# Mutating a minibinder against a winged helix-turn-helix regulator

Target sequence: MKNLFLNEKKALVMMNLLSGADYIRHIAESSNTMYPHALQTLKLLEKKGYVNSAKEGRIRMYQLTEEGEKVASLIQELWELTQNQEVK

Starting binder sequence: SAEEIAIYERMAEALTEGQLETVLEILRSFLREAPNRPSVTPEDVRRVRVMRTVLRRVLARKRAERLATGEPPSQ

This is the structural model for those sequences.
Amino acid sequence: MKNLFLNEKKALVMMNLLSGADYIRHIAESSNTMYPHALQTLKLLEKKGYVNSAKEGRIRMYQLTEEGEKVASLIQELWELTQNQEVK
Amino acid sequence: SAEEIAIYERMAEALTEGQLETVLEILRSFLREAPNRPSVTPEDVRRVRVMRTVLRRVLARKRAERLATGEPPSQ
Repeated sequence: MKNLFLNEKKALVMMNLLSGADYIRHIAESSNTMYPHALQTLKLLEKKGYVNSAKEGRIRMYQLTEEGEKVASLIQELWELTQNQEVK
Repeated sequence: SAEEIAIYERMAEALTEGQLETVLEILRSFLREAPNRPSVTPEDVRRVRVMRTVLRRVLARKRAERLATGEPPSQ
């Protein structure tokens, strides 16, 4: 499965959050993104209203807002279209 | 295909102008980097170009409709 958005931190982070709320170290690893860049991306997405966060115990969890889910879903659809071409 | 275009239009219609601009930035970045990625095929590029065209058309329509109703831009 090829990753067409490998250099697009916003897209990778948002697509990974479609699976549910997550914490920053896992988000960085799952998005193939360095921790500082993942943090910058999450802060940008929070300012745009696409992500929010809350503490669950000692860990801050990030999740998509309703508006963020709309954007992430479109990005996911784009990604899936390019993969289906390789299968035939 | 016309069916895929209609799907993209419907999904784009659910987005605000700002959200559409964010997705368009992502598509532009993909197209800029595509020559540097051997796994990206010419068909991938053509499809993303179609998506970019559709999203730009929807954004332009939303902007025109907002101006026609007299609504000020959100600031």

The target is a winged helix-turn-helix transcriptional regulator from unclassified Theionarchaea, possibly a single domain of it. The 75-residue minibinder starts with three helices against a largely helical site. Target Val71, Leu74, Ile75, Leu78 and Leu81 form a hydrophobic strip, with Tyr50 and Glu67 near one end and Leu4 and Phe5 alongside.

All structures and binding effects here are computed, and none has been measured. Mutations are always in the binder, and each trial is compared with the best design so far.

## Trial 1: Glu25 to Leu, Leu27 to Glu

What happens when an acidic and a hydrophobic residue trade places in helix 2?

Result: The variant is predicted to bind worse and is dropped. Glu25 originally grazes target Lys10, and Leu27 grazes target Leu78. No reliable pose emerges afterwards, but a charge beside the hydrophobic strip may be costly.

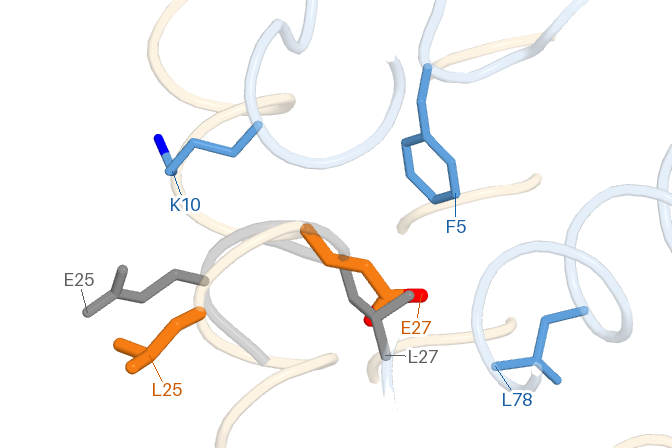
Glu25 to Leu and Leu27 to Glu near target Phe5, Lys10 and Leu78, with old side chains gray, new ones orange and target residues blue. Dashes in these pictures mark polar contacts in a single prediction; the description keeps to bonds found in a majority of the models.

## Trial 2: Thr16 to Arg, Thr22 to Asp, Asp44 to Gln

How does redistributing charge across the first loop and helices 2 and 3 work out?

Result: This design is predicted to bind far better, and all three mutations carry forward. Thr22 only packs against target Tyr50, whereas Asp22 also hydrogen-bonds to it and forms a salt bridge with target Lys48. Arg16 brushes target Glu67, while Gln44 gives up a salt bridge to target Lys2. Asp22 offers the clearest explanation, though its effect is not isolated.

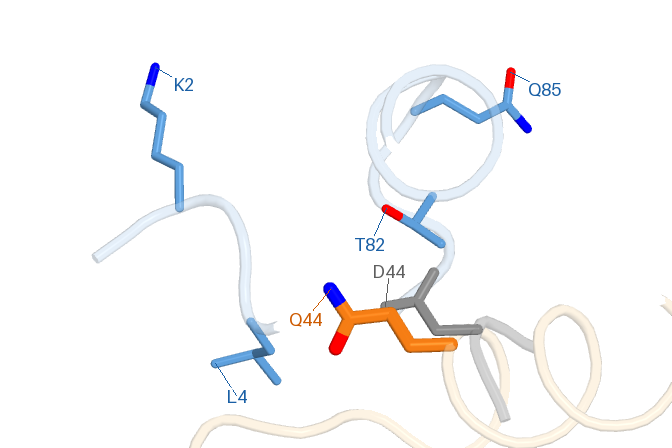
Asp44 to Gln near target Lys2, Leu4, Thr82 and Gln85.

## Trial 3: Gln19 to Tyr, Glu43 to Met

Can helix 2 take an aromatic ring while helix 3 loses a charge?

Result: Predicted binding is far worse, with no dependable pose. Gln19 normally lies against target Tyr50 and Val71 and hydrogen-bonds to target Glu67, while Glu43 hardly reaches the target. The ring may be too bulky for this spot.

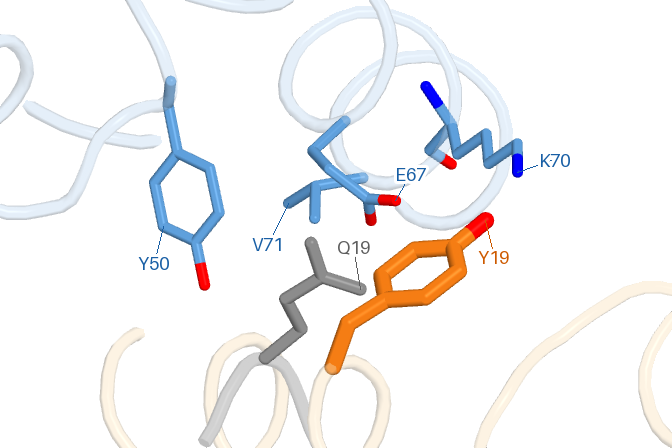
Gln19 to Tyr near target Tyr50, Glu67, Lys70 and Val71.

## Trial 4: Met11 to Gln, Ser39 to Ala, Met51 to Arg

What if methionines in helices 1 and 3 turn polar and a loop loses a hydroxyl?

Result: The model has this variant binding worse. Met11 covers target Ser73, Leu74 and Glu77, but Gln11 keeps only Leu74. Ala39 loses a faint touch on target Leu4. Arg51 still meets target Leu78 and Leu81, which probably suit an uncharged partner better.

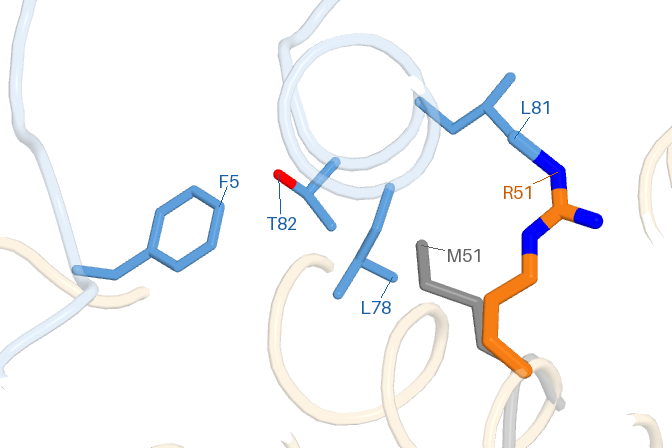
Met51 to Arg near target Phe5, Leu78, Leu81 and Thr82.

## Trial 5: Ala14 to Trp, Leu27 to Met, Arg47 to Val

How does a new hydrophobic side chain in each helix fare?

Result: It is predicted to bind far worse, and its placement is uncertain. Beforehand, Ala14 skims target Lys70, Leu27 contacts target Phe5 and Leu78, and Arg47 packs against target Leu81 and hydrogen-bonds to its backbone. Valine's side chain cannot make that bond, and tryptophan may crowd helix 1.

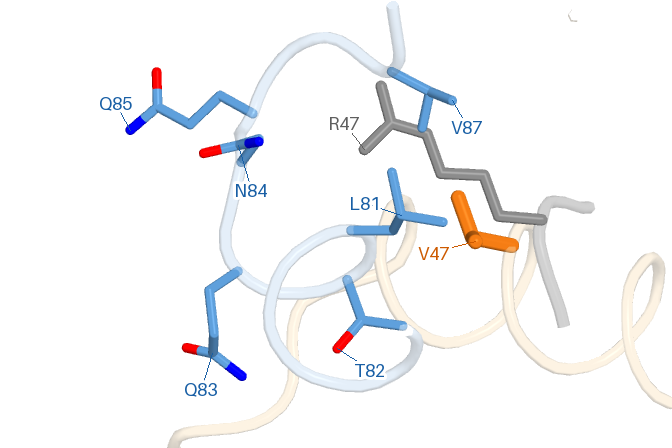
Arg47 to Val near target Leu81, Thr82, Gln83 and Asn84.

## Trial 6: Gln19 to Tyr, Met51 to Leu

What does tyrosine in helix 2 do alongside a conservative swap in helix 3?

Result: Again the prediction is far worse binding, without a trustworthy pose. Leucine could in principle replace Met51 against target Leu78 and Leu81. Tyr19, shared with trial 3, is the likelier cause.

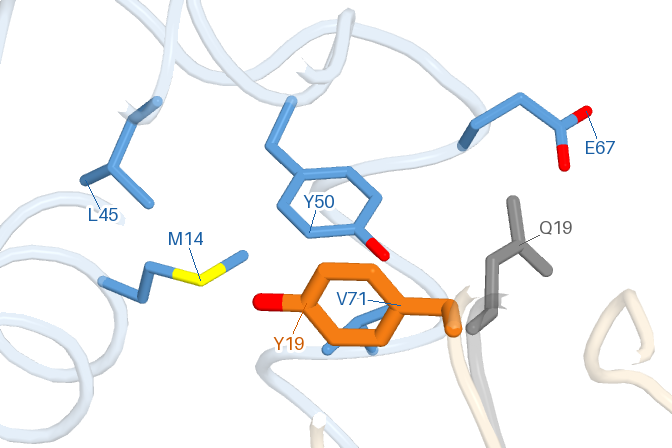
Gln19 to Tyr, overlaid on the earlier pose, near target Tyr50, Glu67 and Val71.

## Trial 7: Met11 to Thr, Gln19 to Ile

Do beta-branched side chains suit helices 1 and 2?

Result: The pair is expected to bind far worse, and no clear pose is found. Threonine lacks Met11's reach across target Ser73, Leu74 and Glu77, and isoleucine cannot supply Gln19's hydrogen bond to target Glu67. Either could matter.

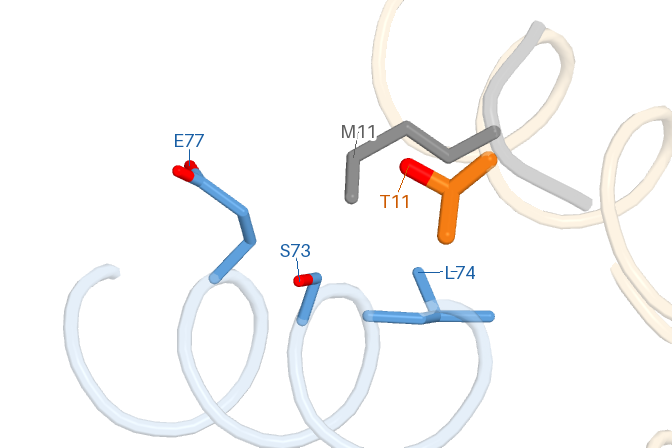
Met11 to Thr, overlaid on the earlier pose, near target Ser73, Leu74 and Glu77.

## Trial 8: Ile7 to Lys, Tyr8 to Trp, Ile26 to Leu

What comes of a positive charge and a larger ring in helix 1, plus an isomer swap in helix 2?

Result: Predicted binding is better, making this the best design so far. Ile7 has no lasting contact, but Lys7 forms a salt bridge with target Glu77. Trp8 keeps tyrosine's packing against target Glu77 and Leu81 and adds a hydrogen bond to Glu77. Leu26 retains the same neighbors, so the gain plausibly comes from helix 1.

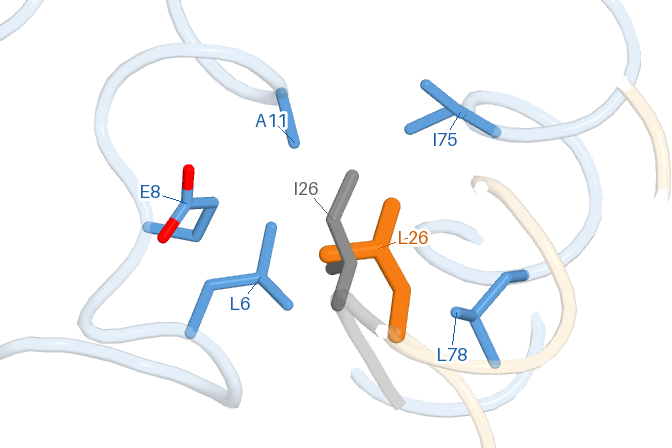
Ile26 to Leu near target Glu8, Ala11, Ile75 and Leu78.

## Trial 9: Gln44 to Tyr, Met51 to Val

What if one helix 3 side chain grows while another shrinks?

Result: This version is predicted to bind worse. Tyr44 trades a backbone hydrogen bond with target Thr82 for bonds to target Asn84 and Gln85. Met51 spans target Leu74, Leu78 and Leu81, but Val51 reaches only Leu78, and Trp8 loses its bond to target Glu77. New contacts at the edge apparently cannot offset these central losses.

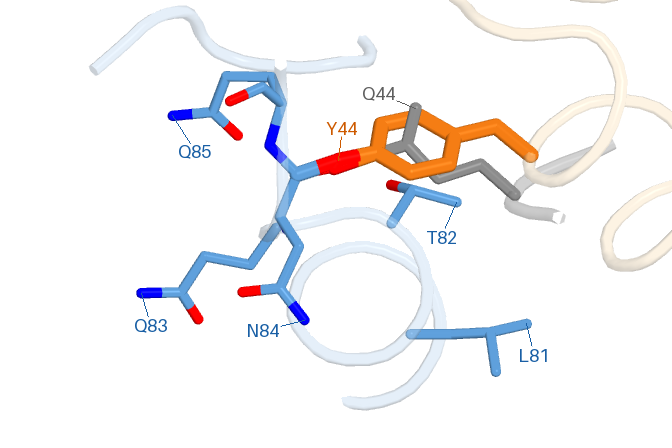
Gln44 to Tyr near target Thr82, Asn84 and Gln85.

## Trial 10: Leu26 to Ile, Arg37 to Asp

Does restoring isoleucine in helix 2 and reversing a loop charge matter?

Result: Predicted binding is about the same, and neither mutation is kept. Both isomers contact target Glu8, Ala11 and Ile75, suggesting either will serve. Position 37 exchanges a slight touch on target Leu4 for packing against target Met1.

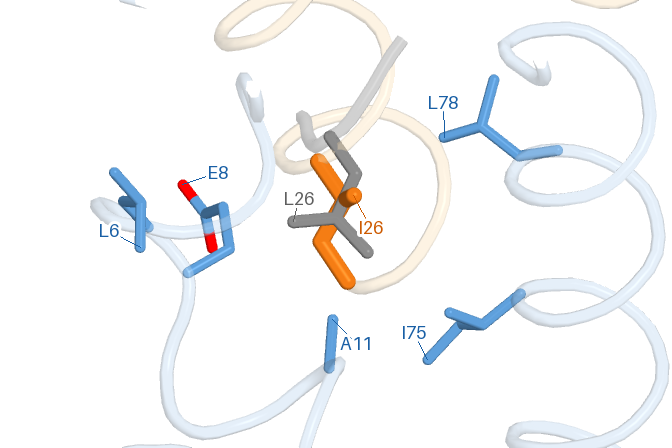
Leu26 to Ile near target Glu8, Ala11, Ile75 and Leu78.

## Trial 11: Leu15 to Phe, Glu33 to Ser

How do a ring in the first loop and a smaller residue in helix 2 fare?

Result: The variant is modelled as binding far worse. Leu15 sits against target Lys70 and Val71, whereas Phe15 meets Lys70 and Leu74. Ser33 adds only a glancing contact with target Asn7. Lys7 and Trp8 both lose their bonds to target Glu77, so the ring may displace helix 1.

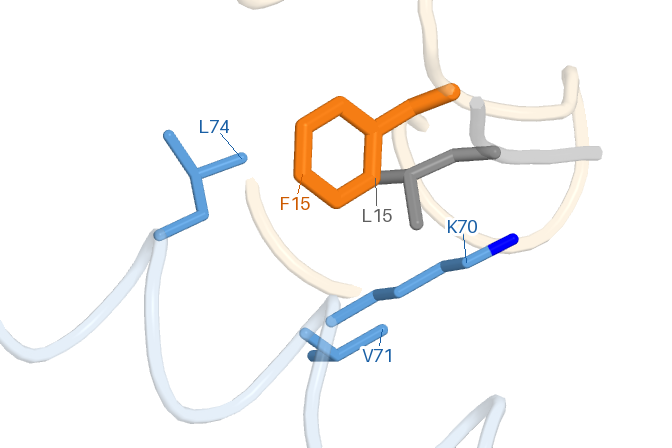
Leu15 to Phe near target Lys70, Val71 and Leu74.

## Trial 12: Glu33 to Pro, Arg47 to Tyr

What about proline late in helix 2 and an aromatic residue in helix 3?

Result: Far worse binding is predicted, with the pose unresolved. Glu33 has no stable target contact, but proline could distort its helix. Tyrosine may also fit poorly where the flexible Arg47 lies against target Leu81.

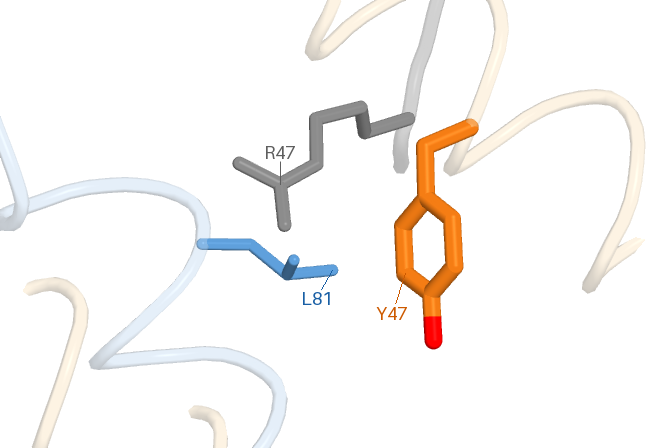
Arg47 to Tyr, overlaid on the earlier pose, near target Leu81.

## Trial 13: Asp22 to Asn, Val23 to Ser, Leu55 to Met

What follows from two neutral polar residues in helix 2 and methionine in helix 3?

Result: The design is predicted to bind far worse and cannot be placed reliably. Asparagine lacks the charge for Asp22's salt bridge with target Lys48. Val23 and Leu55 both cover target Leu74, a job for which serine seems poorly suited.

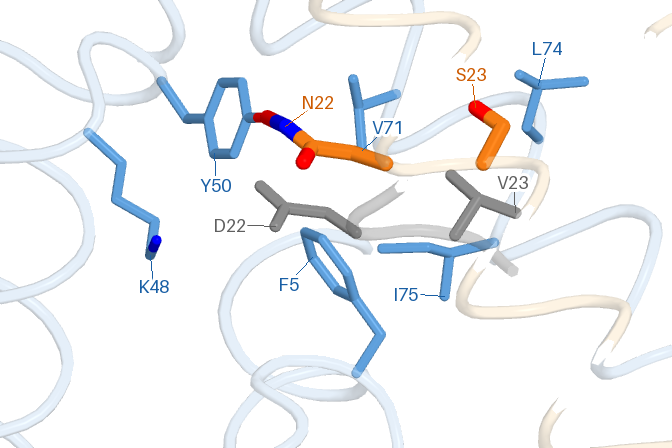
Asp22 to Asn and Val23 to Ser near target Lys48, Tyr50, Val71 and Leu74.

## Trial 14: Trp8 to His, Ser39 to Gln, Arg47 to Phe

How do a smaller ring in helix 1, a longer loop side chain and a ring in helix 3 combine?

Result: Binding comes out far worse in the prediction, with no convincing pose. Histidine offers less surface than Trp8 to target Glu77 and Leu81, while Ser39 only skims target Gln85. Phe47 echoes the valine and tyrosine variants, hinting that this position beside target Leu81 prefers a flexible polar residue.

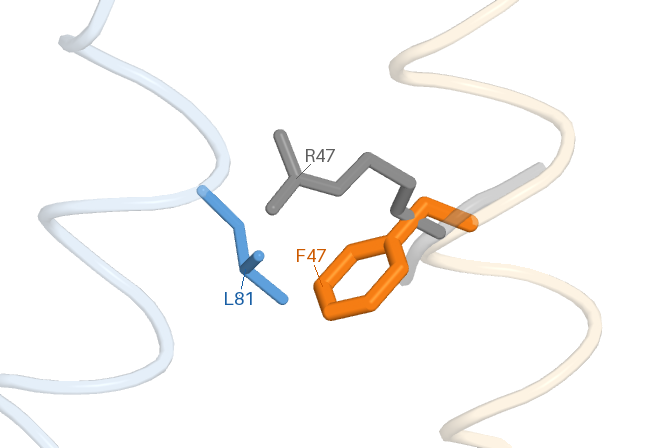
Arg47 to Phe, overlaid on the earlier pose, near target Leu81.

## Trial 15: Leu20 to Lys, Asp22 to Thr, Leu55 to Thr

What if leucines in helices 2 and 3 turn polar and position 22 reverts?

Result: This too is predicted to bind far worse, leaving the pose in doubt. Thr22 cannot form the salt bridge to target Lys48, and Thr55 offers target Leu74 less hydrophobic surface. Leu20 has no regular target contact but may support the binder's fold.

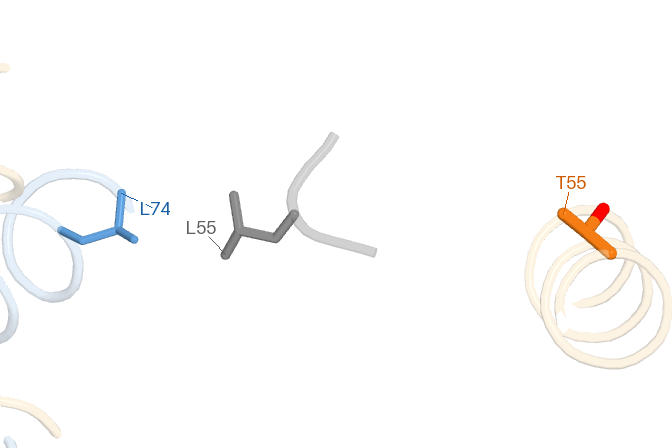
Leu55 to Thr, overlaid on the earlier pose, near target Leu74.

## Trial 16: Leu26 to Phe, Leu27 to Gln, Met51 to Glu

How does the binder respond to a ring and an amide in helix 2 and an acid in helix 3?

Result: The computed outcome is far worse binding. Phe26 shifts from target Glu8 toward target Asn7 and Lys10, and Gln27 retains only a trace of the contact with target Leu78. Glu51 abandons target Leu74, Leu78 and Leu81, and Trp8 loses its bond to target Glu77. Polar groups probably make poor cover for the leucine strip.

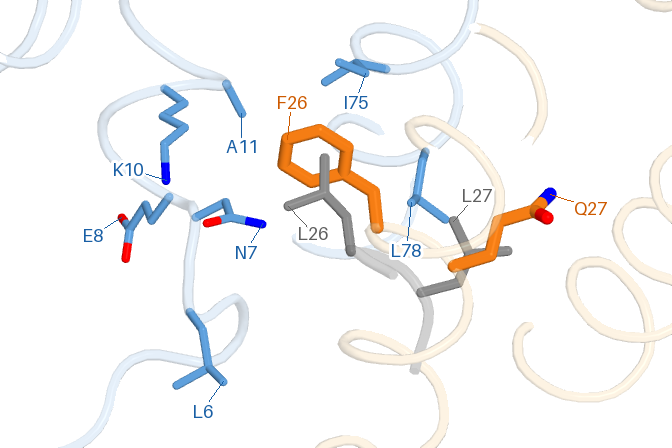
Leu26 to Phe and Leu27 to Gln near target Asn7, Glu8, Lys10, Ile75 and Leu78.

## Trial 17: Gln19 to Ser, Arg47 to Gln

What do shorter polar side chains do in helices 2 and 3?

Result: The design is predicted to bind better, and both mutations are kept. Ser19 gives up packing against target Val71 but hydrogen-bonds to target Tyr50 as well as Glu67. Gln47 preserves the contact with target Leu81. The backbones of Ala14 and Arg16 gain bonds to target Lys70 and Glu67, respectively, perhaps because serine lets the loop settle closer.

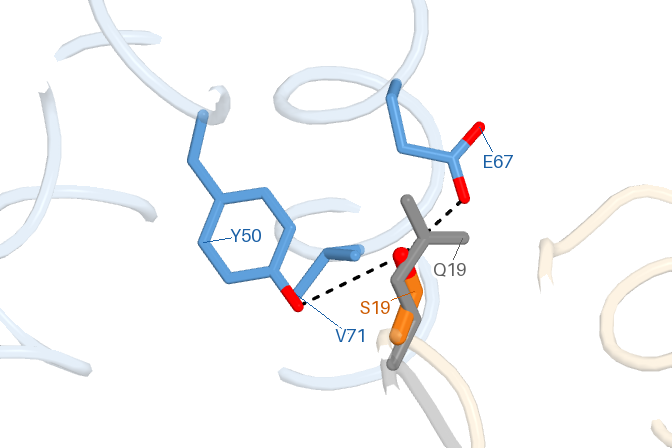
Gln19 to Ser near target Tyr50, Glu67 and Val71.

## Trial 18: Glu17 to Ser, Leu27 to Ala, Ser39 to Asp

What happens when two helix 2 residues shrink and a loop gains an acid?

Result: Predicted binding is essentially unchanged, and the mutations are set aside. Position 17 stays clear of the target, and Asp39 loses Ser39's backbone hydrogen bond to target Asn84. Ala27 still meets target Leu78, suggesting that bulk is not essential there.

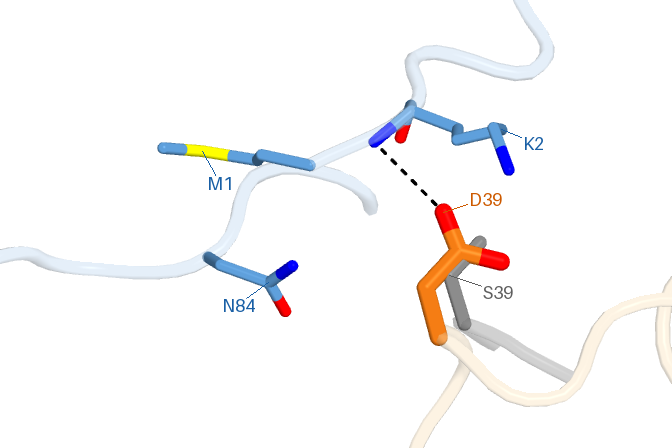
Ser39 to Asp near target Met1, Lys2 and Asn84.

## What the target wants from a binder

The best design overall comes from trial 17 and includes the mutations of trials 2 and 8. It has a confidently modelled interface and is predicted to bind far better than the starting binder.

Final sequence: SAEEIAKWERMAEALREGSLEDVLELLRSFLREAPNRPSVTPEQVRQVRVMRTVLRRVLARKRAERLATGEPPSQ

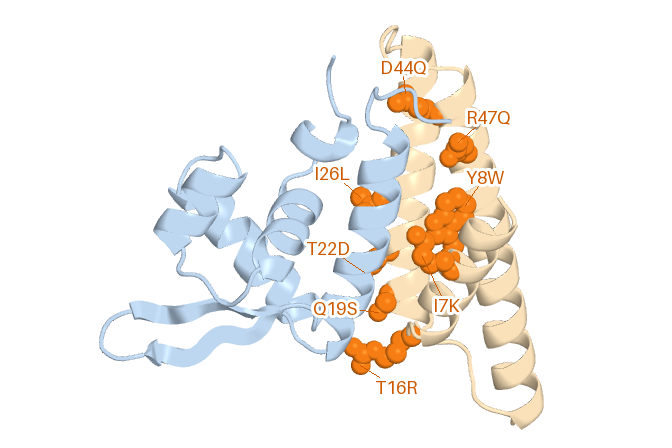
The final complex, with the target pale blue, the binder pale orange and side chains that differ from the start as orange spheres.

The predictions favor hydrophobic cover for the target's Leu74, Ile75, Leu78 and Leu81, supplied by binder Trp8, Met11, Val23, Leu26, Leu27, Met51 and Leu55. Methionine's reach appears useful at 11 and 51, while 26 accepts isoleucine and 27 accepts alanine.

Around that center they favor matched polar partners: binder Lys7 and Trp8 for target Glu77, Asp22 for target Lys48 and Tyr50, and a small Ser19 for target Tyr50 and Glu67. Binder Arg16 also pairs with target Glu67, Gln44 bonds to the target's backbone at Thr82 and Gln83, and Gln47 rests against target Leu81.

They disfavor polar or charged replacements over the leucine strip, losing the charge at binder position 22, rings at 15, 19, 26 or 47, and beta-branched hydrophobic residues at 19 or 47. Because every trial combines mutations, these preferences for individual positions remain inferences.